Client: My target is an HxlR family transcriptional regulator from Succinivibrio. Its sequence is: MTTEGKCCKEFLYKGKKYLCSLELAMDVIGGKWKSLLIFHLRNGAMRSSALQHSLTGISNKMFTQSIRELEADGIVKREIFPVIPPKVEYSLTEKGKTLVPIMENLAKWGTSICDNKTKKKDICDSENT

My starting design is a 63-residue minibinder: SRPREAVYAAFSGEMPELVEDAEKIIDEAKSLEDFYKRLAAFFIENYLEEDDYFAIYEAYKNQ

The predicted pose of the binder on its target:
């Protein structure tokens, strides 16, 4: 067996085996909310409340689940400030920052397939008020 | 009570499993300082939003 791109026939991550690295990637960052969370953090740290409110329609439960999983995968980091009430900020780790160009390309592709009237301006920004 | 109403408003729709735990904090706190420390730890542990913290804290403080 001398085929190329075969330095690894399987990908291992947190005790799970993948035969496709895209499947691994989608298990980690897949779904609407995780990708949007990463994208909204691209410009720096955000207060937890501001981050959640920037994602129109996300439930408290889905926000908590998504951000907790991203933290567990080392993509976001959580900073807790000792004030009353407690202040929580999220930011991308160095690992998480590597995903920003990927999210930007996904947003670019989304722009390329939108209906003509929605292309009057770039709406992949955080301007969804 | 107003703090219990705030807890119910915060959690009953999406996280009903948290209502009992939060009500226990209201019932067991020995002072305002003890309450906000316990509530802060609870919010941090459960990844809860500061807006809900503020609502519950203010309701307890002003009862």
């Amino acid at each position: 067996m001398t085929t190329e791109g075969k330095c690894c026939k399987e990908f291992l991550y947190k005790g799970k085996k993948y035969l496709c690295s895209l499947e691994l990637a989608m298990d980690v960052i897949g779904g609407k909310w995780k990708s949007l969370l990463i994208f909204h953090l691209r410009n720096g740290a955000m207060r937890s409340s501001a981050l959640q409110h920037s994602l129109t329609g996300i439930s408290n439960k889905m926000f908590t689940q998504s951000i907790r999983e991203l933290e567990a995968d080392g993509i976001v980091k959580r900073e807790i400030f000792p004030v009353i009430p407690p202040k929580v900020e999220y930011s991308l780790t160095e690992k998480g920052k590597t995903l920003v160009p990927i999210m930007e390309n996904l947003a670019k592709w989304g722009t390329s397939i939108c209906d003509n009237k929605t292309k009057k301006k770039d709406i992949c920004d955080s301007e969804n008020t | 009570s107003r703090p219990r109403e705030a807890v119910y408003a915060a959690f009953s729709g999406e996280m009903p499993e948290l209502v009992e735990d939060a009500e226990k904090i209201i019932d067991e706190a020995k002072s305002l300082e003890d309450f906000y420390k316990r509530l802060a730890a609870f919010f941090i542990e459960n990844y809860l939003e500061e807006d809900d913290y503020f609502a519950i804290y203010e309701a307890y403080k002003n009862q």

What is the site like?

Consultant: It combines a polar, largely charged surface, including target Asn60, Lys61, Arg68, Glu71 and Arg78, with a nonpolar patch formed by Ile80 and the loop of Ile84, Pro85 and Pro86. The binder meets it with its third and fourth helices and two loops. All structures and binding outcomes here are computed, not measured.

Client: Changing binder phenylalanine 43 to valine would impair recognition of the target. True?

Consultant: Not true; predicted recognition stays steady. Both side chains, on the third helix, only graze target Arg78. Binder Tyr36 picks up contact with target Pro85, but the starting design remains the running best.

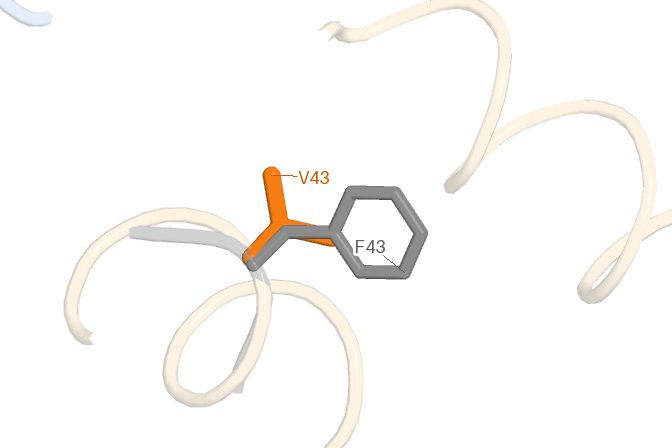
Phenylalanine 43 to valine, with no target residue near enough to draw; close-ups show old side chains gray, new ones orange and target residues blue. Only one of the repeated predictions is pictured each time, with dashes for its possible hydrogen bonds; the discussion ignores those that don't recur across predictions.

Client: Gain, loss or no change from binder tyrosine 47 to aspartate?

Consultant: No appreciable change in predicted binding, so tyrosine stays. This loop residue lies against target Thr64, Arg68, Glu71 and Arg78, with a hydrogen bond to Glu71 and a backbone one to Thr64. Aspartate instead forms salt bridges with both arginines, touches target Phe63 and hydrogen-bonds to target Tyr90. The binder shifts, and its Glu14 and Met15 lose contacts, so gains and losses may cancel.

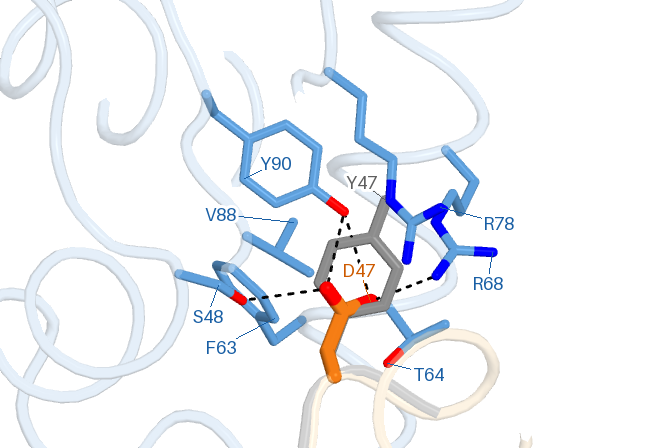
Tyrosine 47 to aspartate near target Arg68, Arg78 and Tyr90, with the old binder superimposed on the new pose.

Client: With tyrosine 47 to glycine, does the binder hold more tightly or more loosely than the running best?

Consultant: More loosely, by prediction. No reliable bound arrangement emerges. Glycine offers neither tyrosine's ring nor aspartate's charge, which probably leaves nothing to engage the target's arginines.

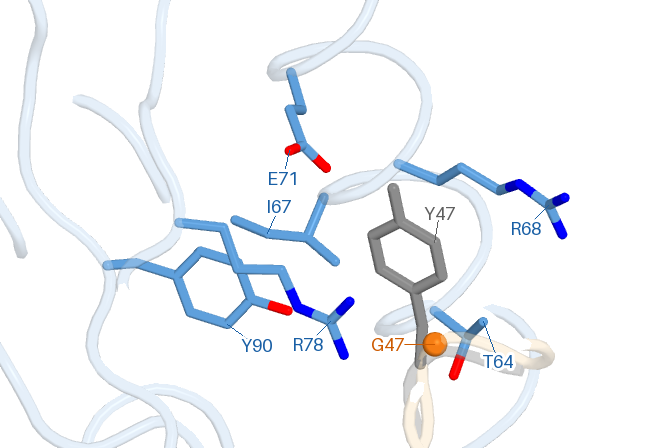
Tyrosine 47 to glycine, placed on the earlier pose beside target Thr64, Arg68, Glu71 and Arg78.

Client: Changing binder tyrosine 53 to glycine would weaken recognition. True?

Consultant: True, recognition is predicted to weaken. The tyrosine, on the fourth helix, rests on target Pro85 and Pro86, while the glycine design cannot be placed with confidence. Aromatic rings stack well on proline, and glycine may also loosen the helix.

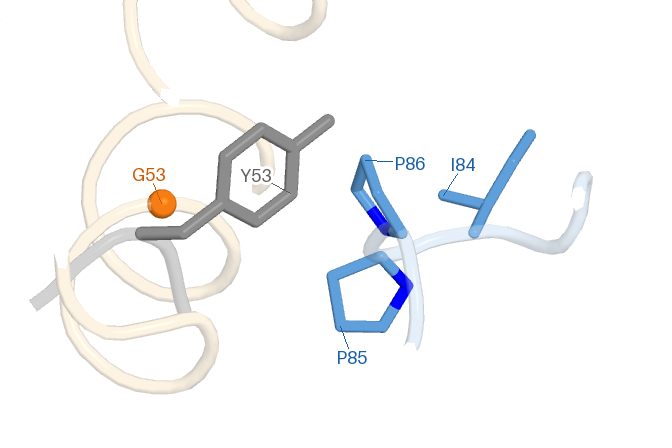
Tyrosine 53 to glycine, with target Ile84, Pro85 and Pro86.

Client: Gain, loss or no change from binder glutamate 49 to asparagine?

Consultant: A predicted gain, and this becomes the running best. The loop glutamate leans on target Ser49 and Gln52, whereas asparagine hydrogen-bonds to Gln52. A shorter, neutral amide may suit these uncharged polar neighbours better.

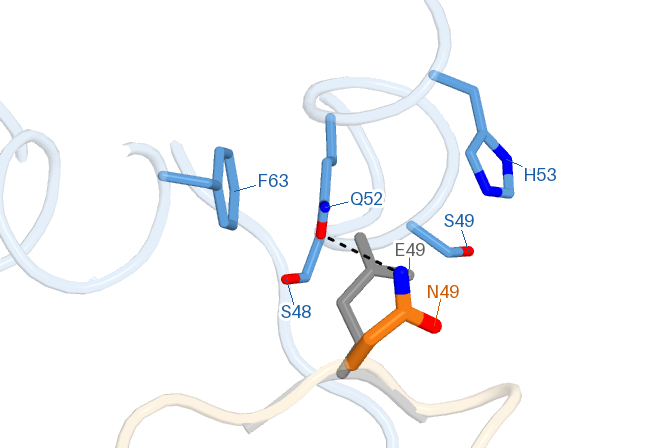
Glutamate 49 to asparagine, with target Ser48, Ser49 and Gln52.

Client: Does binder glutamate 14 to tryptophan make binding tighter or looser?

Consultant: Looser, as modelled. The loop glutamate hydrogen-bonds to the backbone of target Asn60. Tryptophan lies against Asn60 and Lys61 without that bond, and binder Met15 loses touch with Lys61. Bulk seems a poor substitute for a hydrogen-bond acceptor.

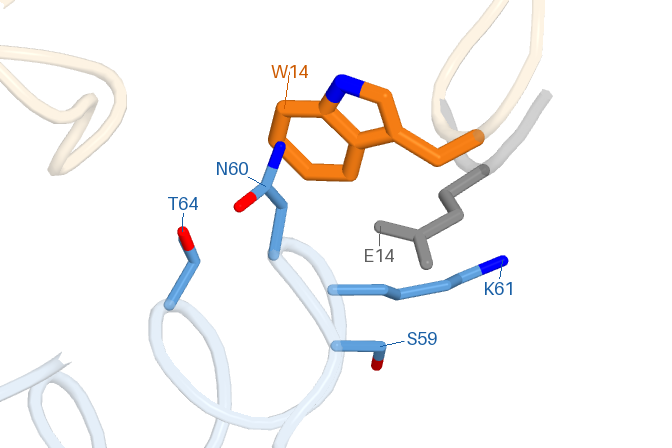
Glutamate 14 to tryptophan, beside target Ser59, Asn60 and Lys61.

Client: Changing binder isoleucine 44 to glutamate would impair recognition. True?

Consultant: True, and the predicted loss is large. From the third helix, isoleucine nestles against target Ile80 and Pro86 while its backbone hydrogen-bonds to target Arg78. The glutamate design has no dependable pose, plausibly because a charge is costly against that nonpolar patch.

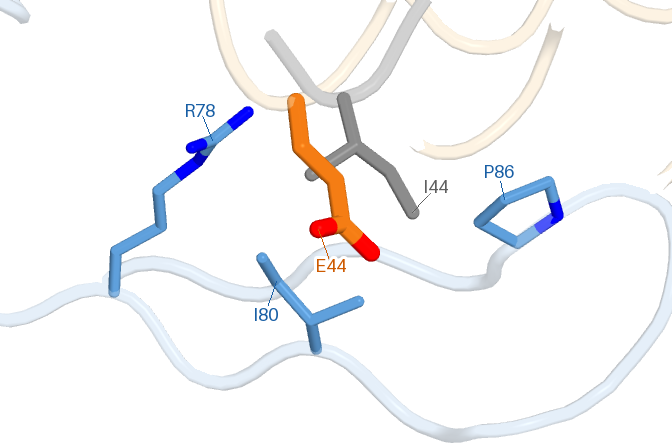
Isoleucine 44 to glutamate, with target Arg78, Ile80 and Pro86.

Client: Gain, loss or no change from binder methionine 15 to asparagine?

Consultant: A predicted loss. The loop methionine lies along target Lys61, while asparagine hardly reaches it or Asn60. Binder Glu14 gains contact with target Asn60, but binder Tyr47 loses its packing against target Glu71. Methionine's long, greasy chain probably fits the lysine's hydrocarbon stem better.

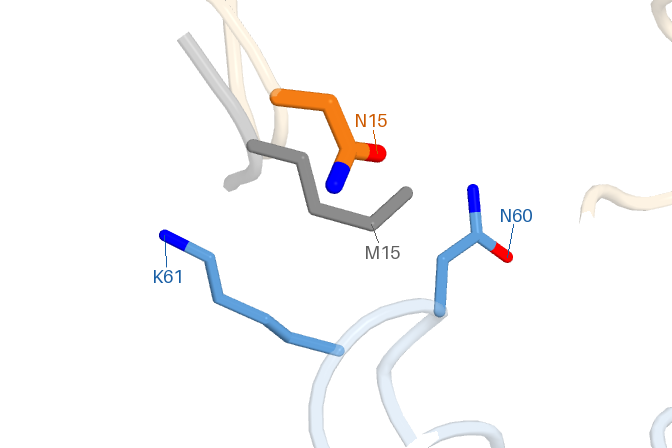
Methionine 15 to asparagine, beside target Asn60 and Lys61.

Client: Is binding tighter or looser with binder asparagine 46 to threonine?

Consultant: Far looser, by prediction. The asparagine only brushes target Thr64 and Arg68, yet threonine leaves the binder without a convincing placement. The contacts don't explain this; perhaps a branched side chain suits the end of the third helix poorly.

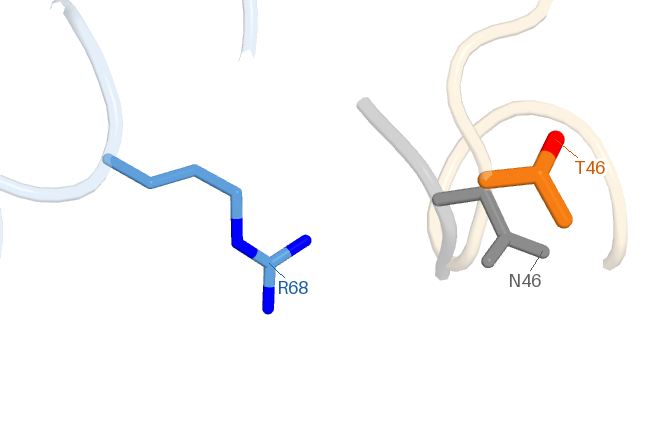
Asparagine 46 to threonine, near target Arg68.

Client: Changing binder tyrosine 36 to methionine would impair recognition. True?

Consultant: Not true; predicted recognition improves, and Met36 joins Asn49 in the running best. Both side chains reach from the third helix to target Ile84. The contacts show no reason for the gain, though flexible methionine may mould to isoleucine better.

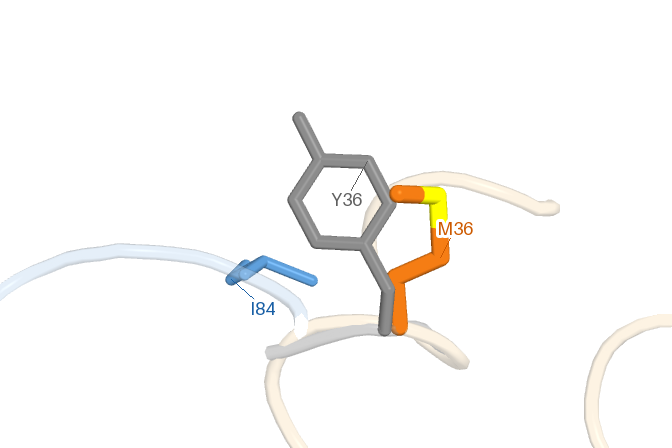
Tyrosine 36 to methionine, beside target Ile84.

Client: Gain, loss or no change from binder glutamate 14 to aspartate?

Consultant: Essentially no change is predicted, so glutamate stays. In the running best it touches target Ser59 and Lys61 and hydrogen-bonds to the Lys61 backbone. Aspartate bonds to the backbones of target Asn60 and Lys61, so either carboxylate appears to serve.

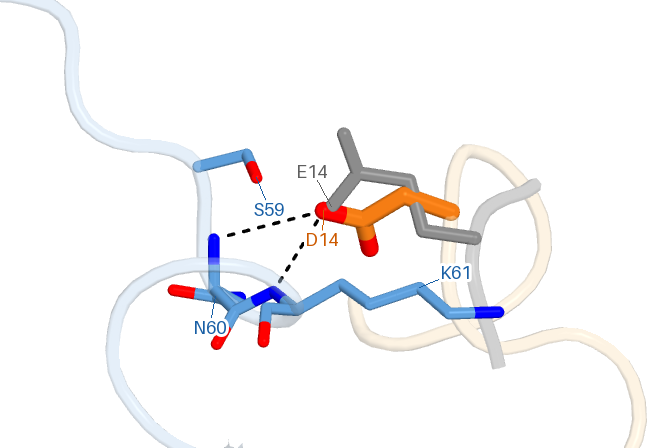
Glutamate 14 to aspartate, with target Ser59, Asn60 and Lys61.

Client: Does binder phenylalanine 54 to asparagine tighten or loosen binding?

Consultant: Neither; it is expected to bind about as well, and the change is not kept. The ring, on the fourth helix, sits against target Pro85, which asparagine only skims. Binder Asn49 also loses contact with target Ser49. Both contacts seem dispensable.

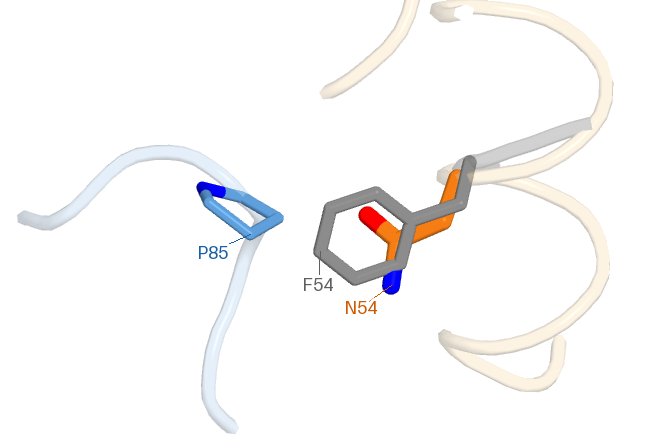
Phenylalanine 54 to asparagine, near target Pro85.

Client: Changing binder tyrosine 47 to leucine would weaken recognition. True?

Consultant: True, predicted recognition falls sharply. No trustworthy pose replaces tyrosine's contacts with target Thr64, Arg68, Glu71 and Arg78. Leucine's side chain cannot hydrogen-bond to Glu71 and has no flat face for the arginines, so plain hydrophobic bulk seems insufficient.

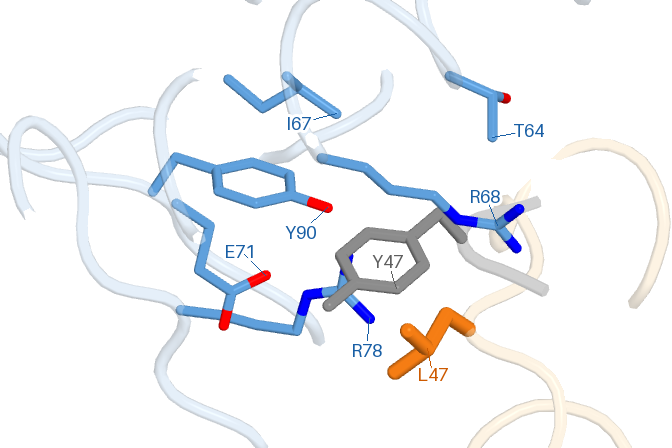
Tyrosine 47 to leucine, among target Thr64, Arg68, Glu71 and Arg78.

Client: Gain, loss or no change from isoleucine 44 to glutamate, now that the binder carries Met36?

Consultant: Again a large predicted loss. This time there is a pose: glutamate keeps the backbone bond to target Arg78 and contact with Ile80, but loses Pro86. That suggests the nonpolar side chain matters in its own right, even with an arginine nearby.

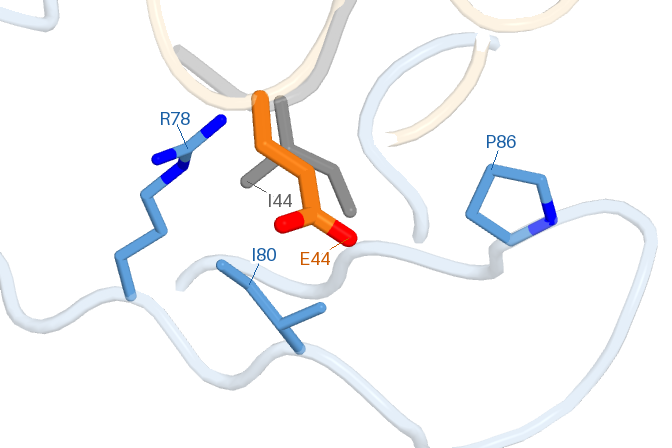
Isoleucine 44 to glutamate, beside target Arg78, Ile80 and Pro86.

Client: Tighter or looser with binder glutamate 14 to leucine?

Consultant: Much looser, as computed. Leucine gives up the contacts with target Ser59 and Lys61, backbone bond included, and scarcely meets Asn60. Binder Met15 also loses target Lys61, and binder Asp51 its hydrogen bond to target His53. Alongside tryptophan and aspartate, this suggests the spot prefers a carboxylate to a hydrophobic group.

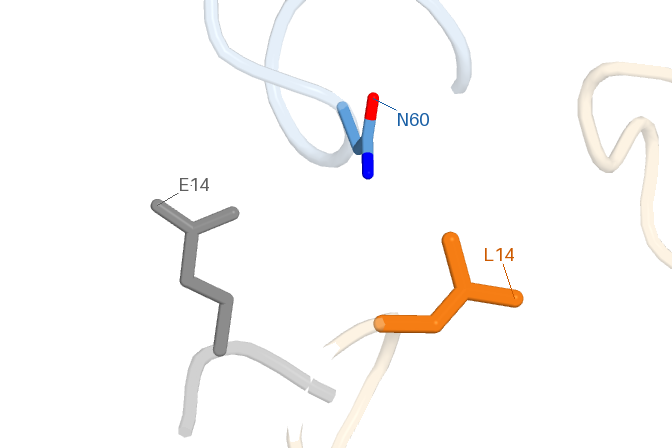
Glutamate 14 to leucine near target Asn60, with the old binder superimposed on the new pose.

Client: Changing binder glutamate 50 to glutamine would impair recognition. True?

Consultant: True, according to the prediction. The salt bridge from the fourth helix to target Arg47 becomes a hydrogen bond, and binder Asn49 trades contact with target Ser49 for Phe63. Since the two side chains are similar in shape, the charge is probably what counts.

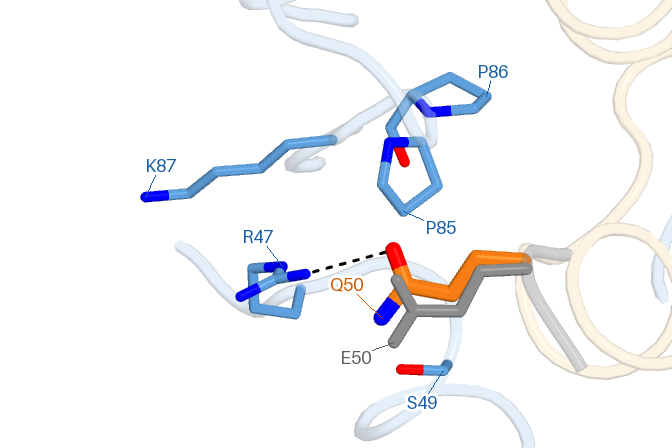
Glutamate 50 to glutamine, with target Arg47, Ser49 and Lys87.

Client: Gain, loss or no change from tyrosine 47 to aspartate, with Met36 and Asn49 now in the binder?

Consultant: A large predicted loss, although the same change is neutral in the starting design. Tyrosine's packing and its bond to target Glu71 go, and no credible pose appears. Perhaps the shifted arrangement that accommodates aspartate is no longer favorable, but neither retained change can be singled out as the cause.

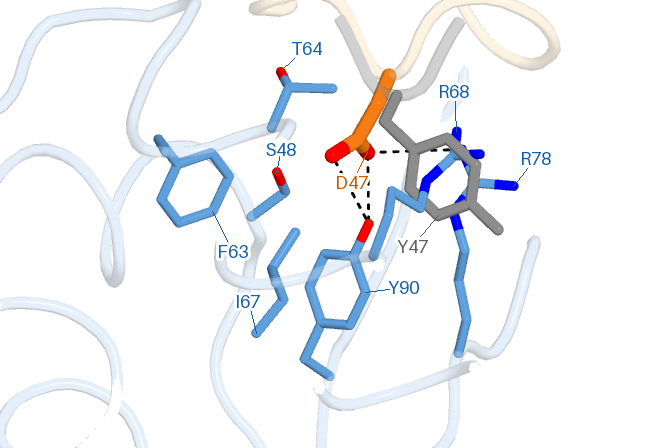
Tyrosine 47 to aspartate, among target Thr64, Arg68, Arg78 and Tyr90.

Client: On this running best, does binder phenylalanine 43 to valine tighten or loosen binding?

Consultant: It tightens predicted binding, and Val43 is carried forward. Phenylalanine only grazes target Arg78 and Pro86, whereas valine settles against Pro86, though binder Glu14 loses its bond to the target Lys61 backbone. Valine makes no such contact in the starting design, so the intervening changes may help it reach the proline.

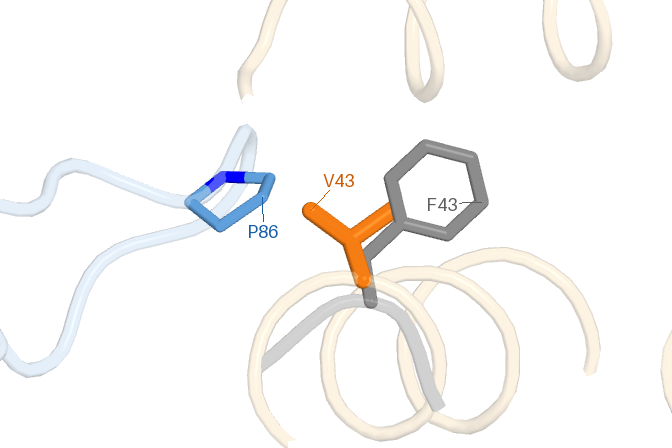
Phenylalanine 43 to valine, beside target Pro86.

Client: Changing binder tyrosine 53 to leucine would impair recognition. True?

Consultant: True, and severely so in the prediction. Tyrosine spans target Ile84, Pro85 and Pro86, while leucine reaches only Pro86. Binder Lys37 and Ile44 also lose their hold on that loop, and new contacts elsewhere apparently fail to compensate. As with glycine, the broad ring seems to be missed.

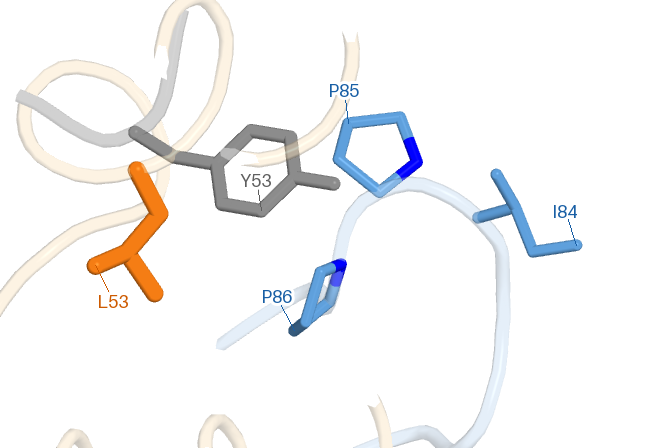
Tyrosine 53 to leucine, with target Ile84, Pro85 and Pro86.

Client: Which design is best overall?

Consultant: The one combining tyrosine 36 to methionine, phenylalanine 43 to valine and glutamate 49 to asparagine. It is predicted to bind far better than the starting design, with a confidently modelled interface. Its sequence is: SRPREAVYAAFSGEMPELVEDAEKIIDEAKSLEDFMKRLAAFVIENYLNEDDYFAIYEAYKNQ

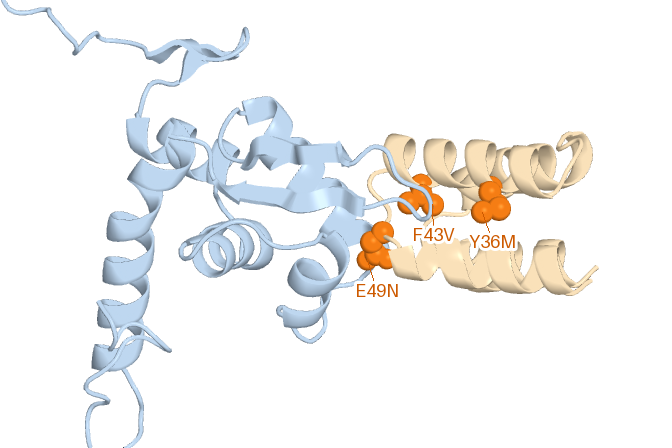
The whole final complex, with the target pale blue, the binder pale orange and side chains that differ from the start as orange spheres.

Client: What does this target want from a binder?

Consultant: The predictions favor close, nonpolar cover of the target's Ile80 and its Ile84 to Pro86 loop, supplied by binder Met36, Val43, Ile44 and the ring of Tyr53. Binder position 54 is more forgiving.

On the polar surface, they favor binder Tyr47 against the target's Glu71 and arginines, a negative charge at binder position 50 for target Arg47, and a small amide at 49 for target Gln52. Near target Asn60 and Lys61, they prefer either acidic residue at binder position 14 and methionine at 15.

They disfavor hydrophobic residues at binder position 14, glutamate at 44, threonine for the lightly contacting Asn46, and loss of the ring at 53 or, in the improved binder, at 47. They also depend on context: a change that is neutral in one design can help or hurt in another.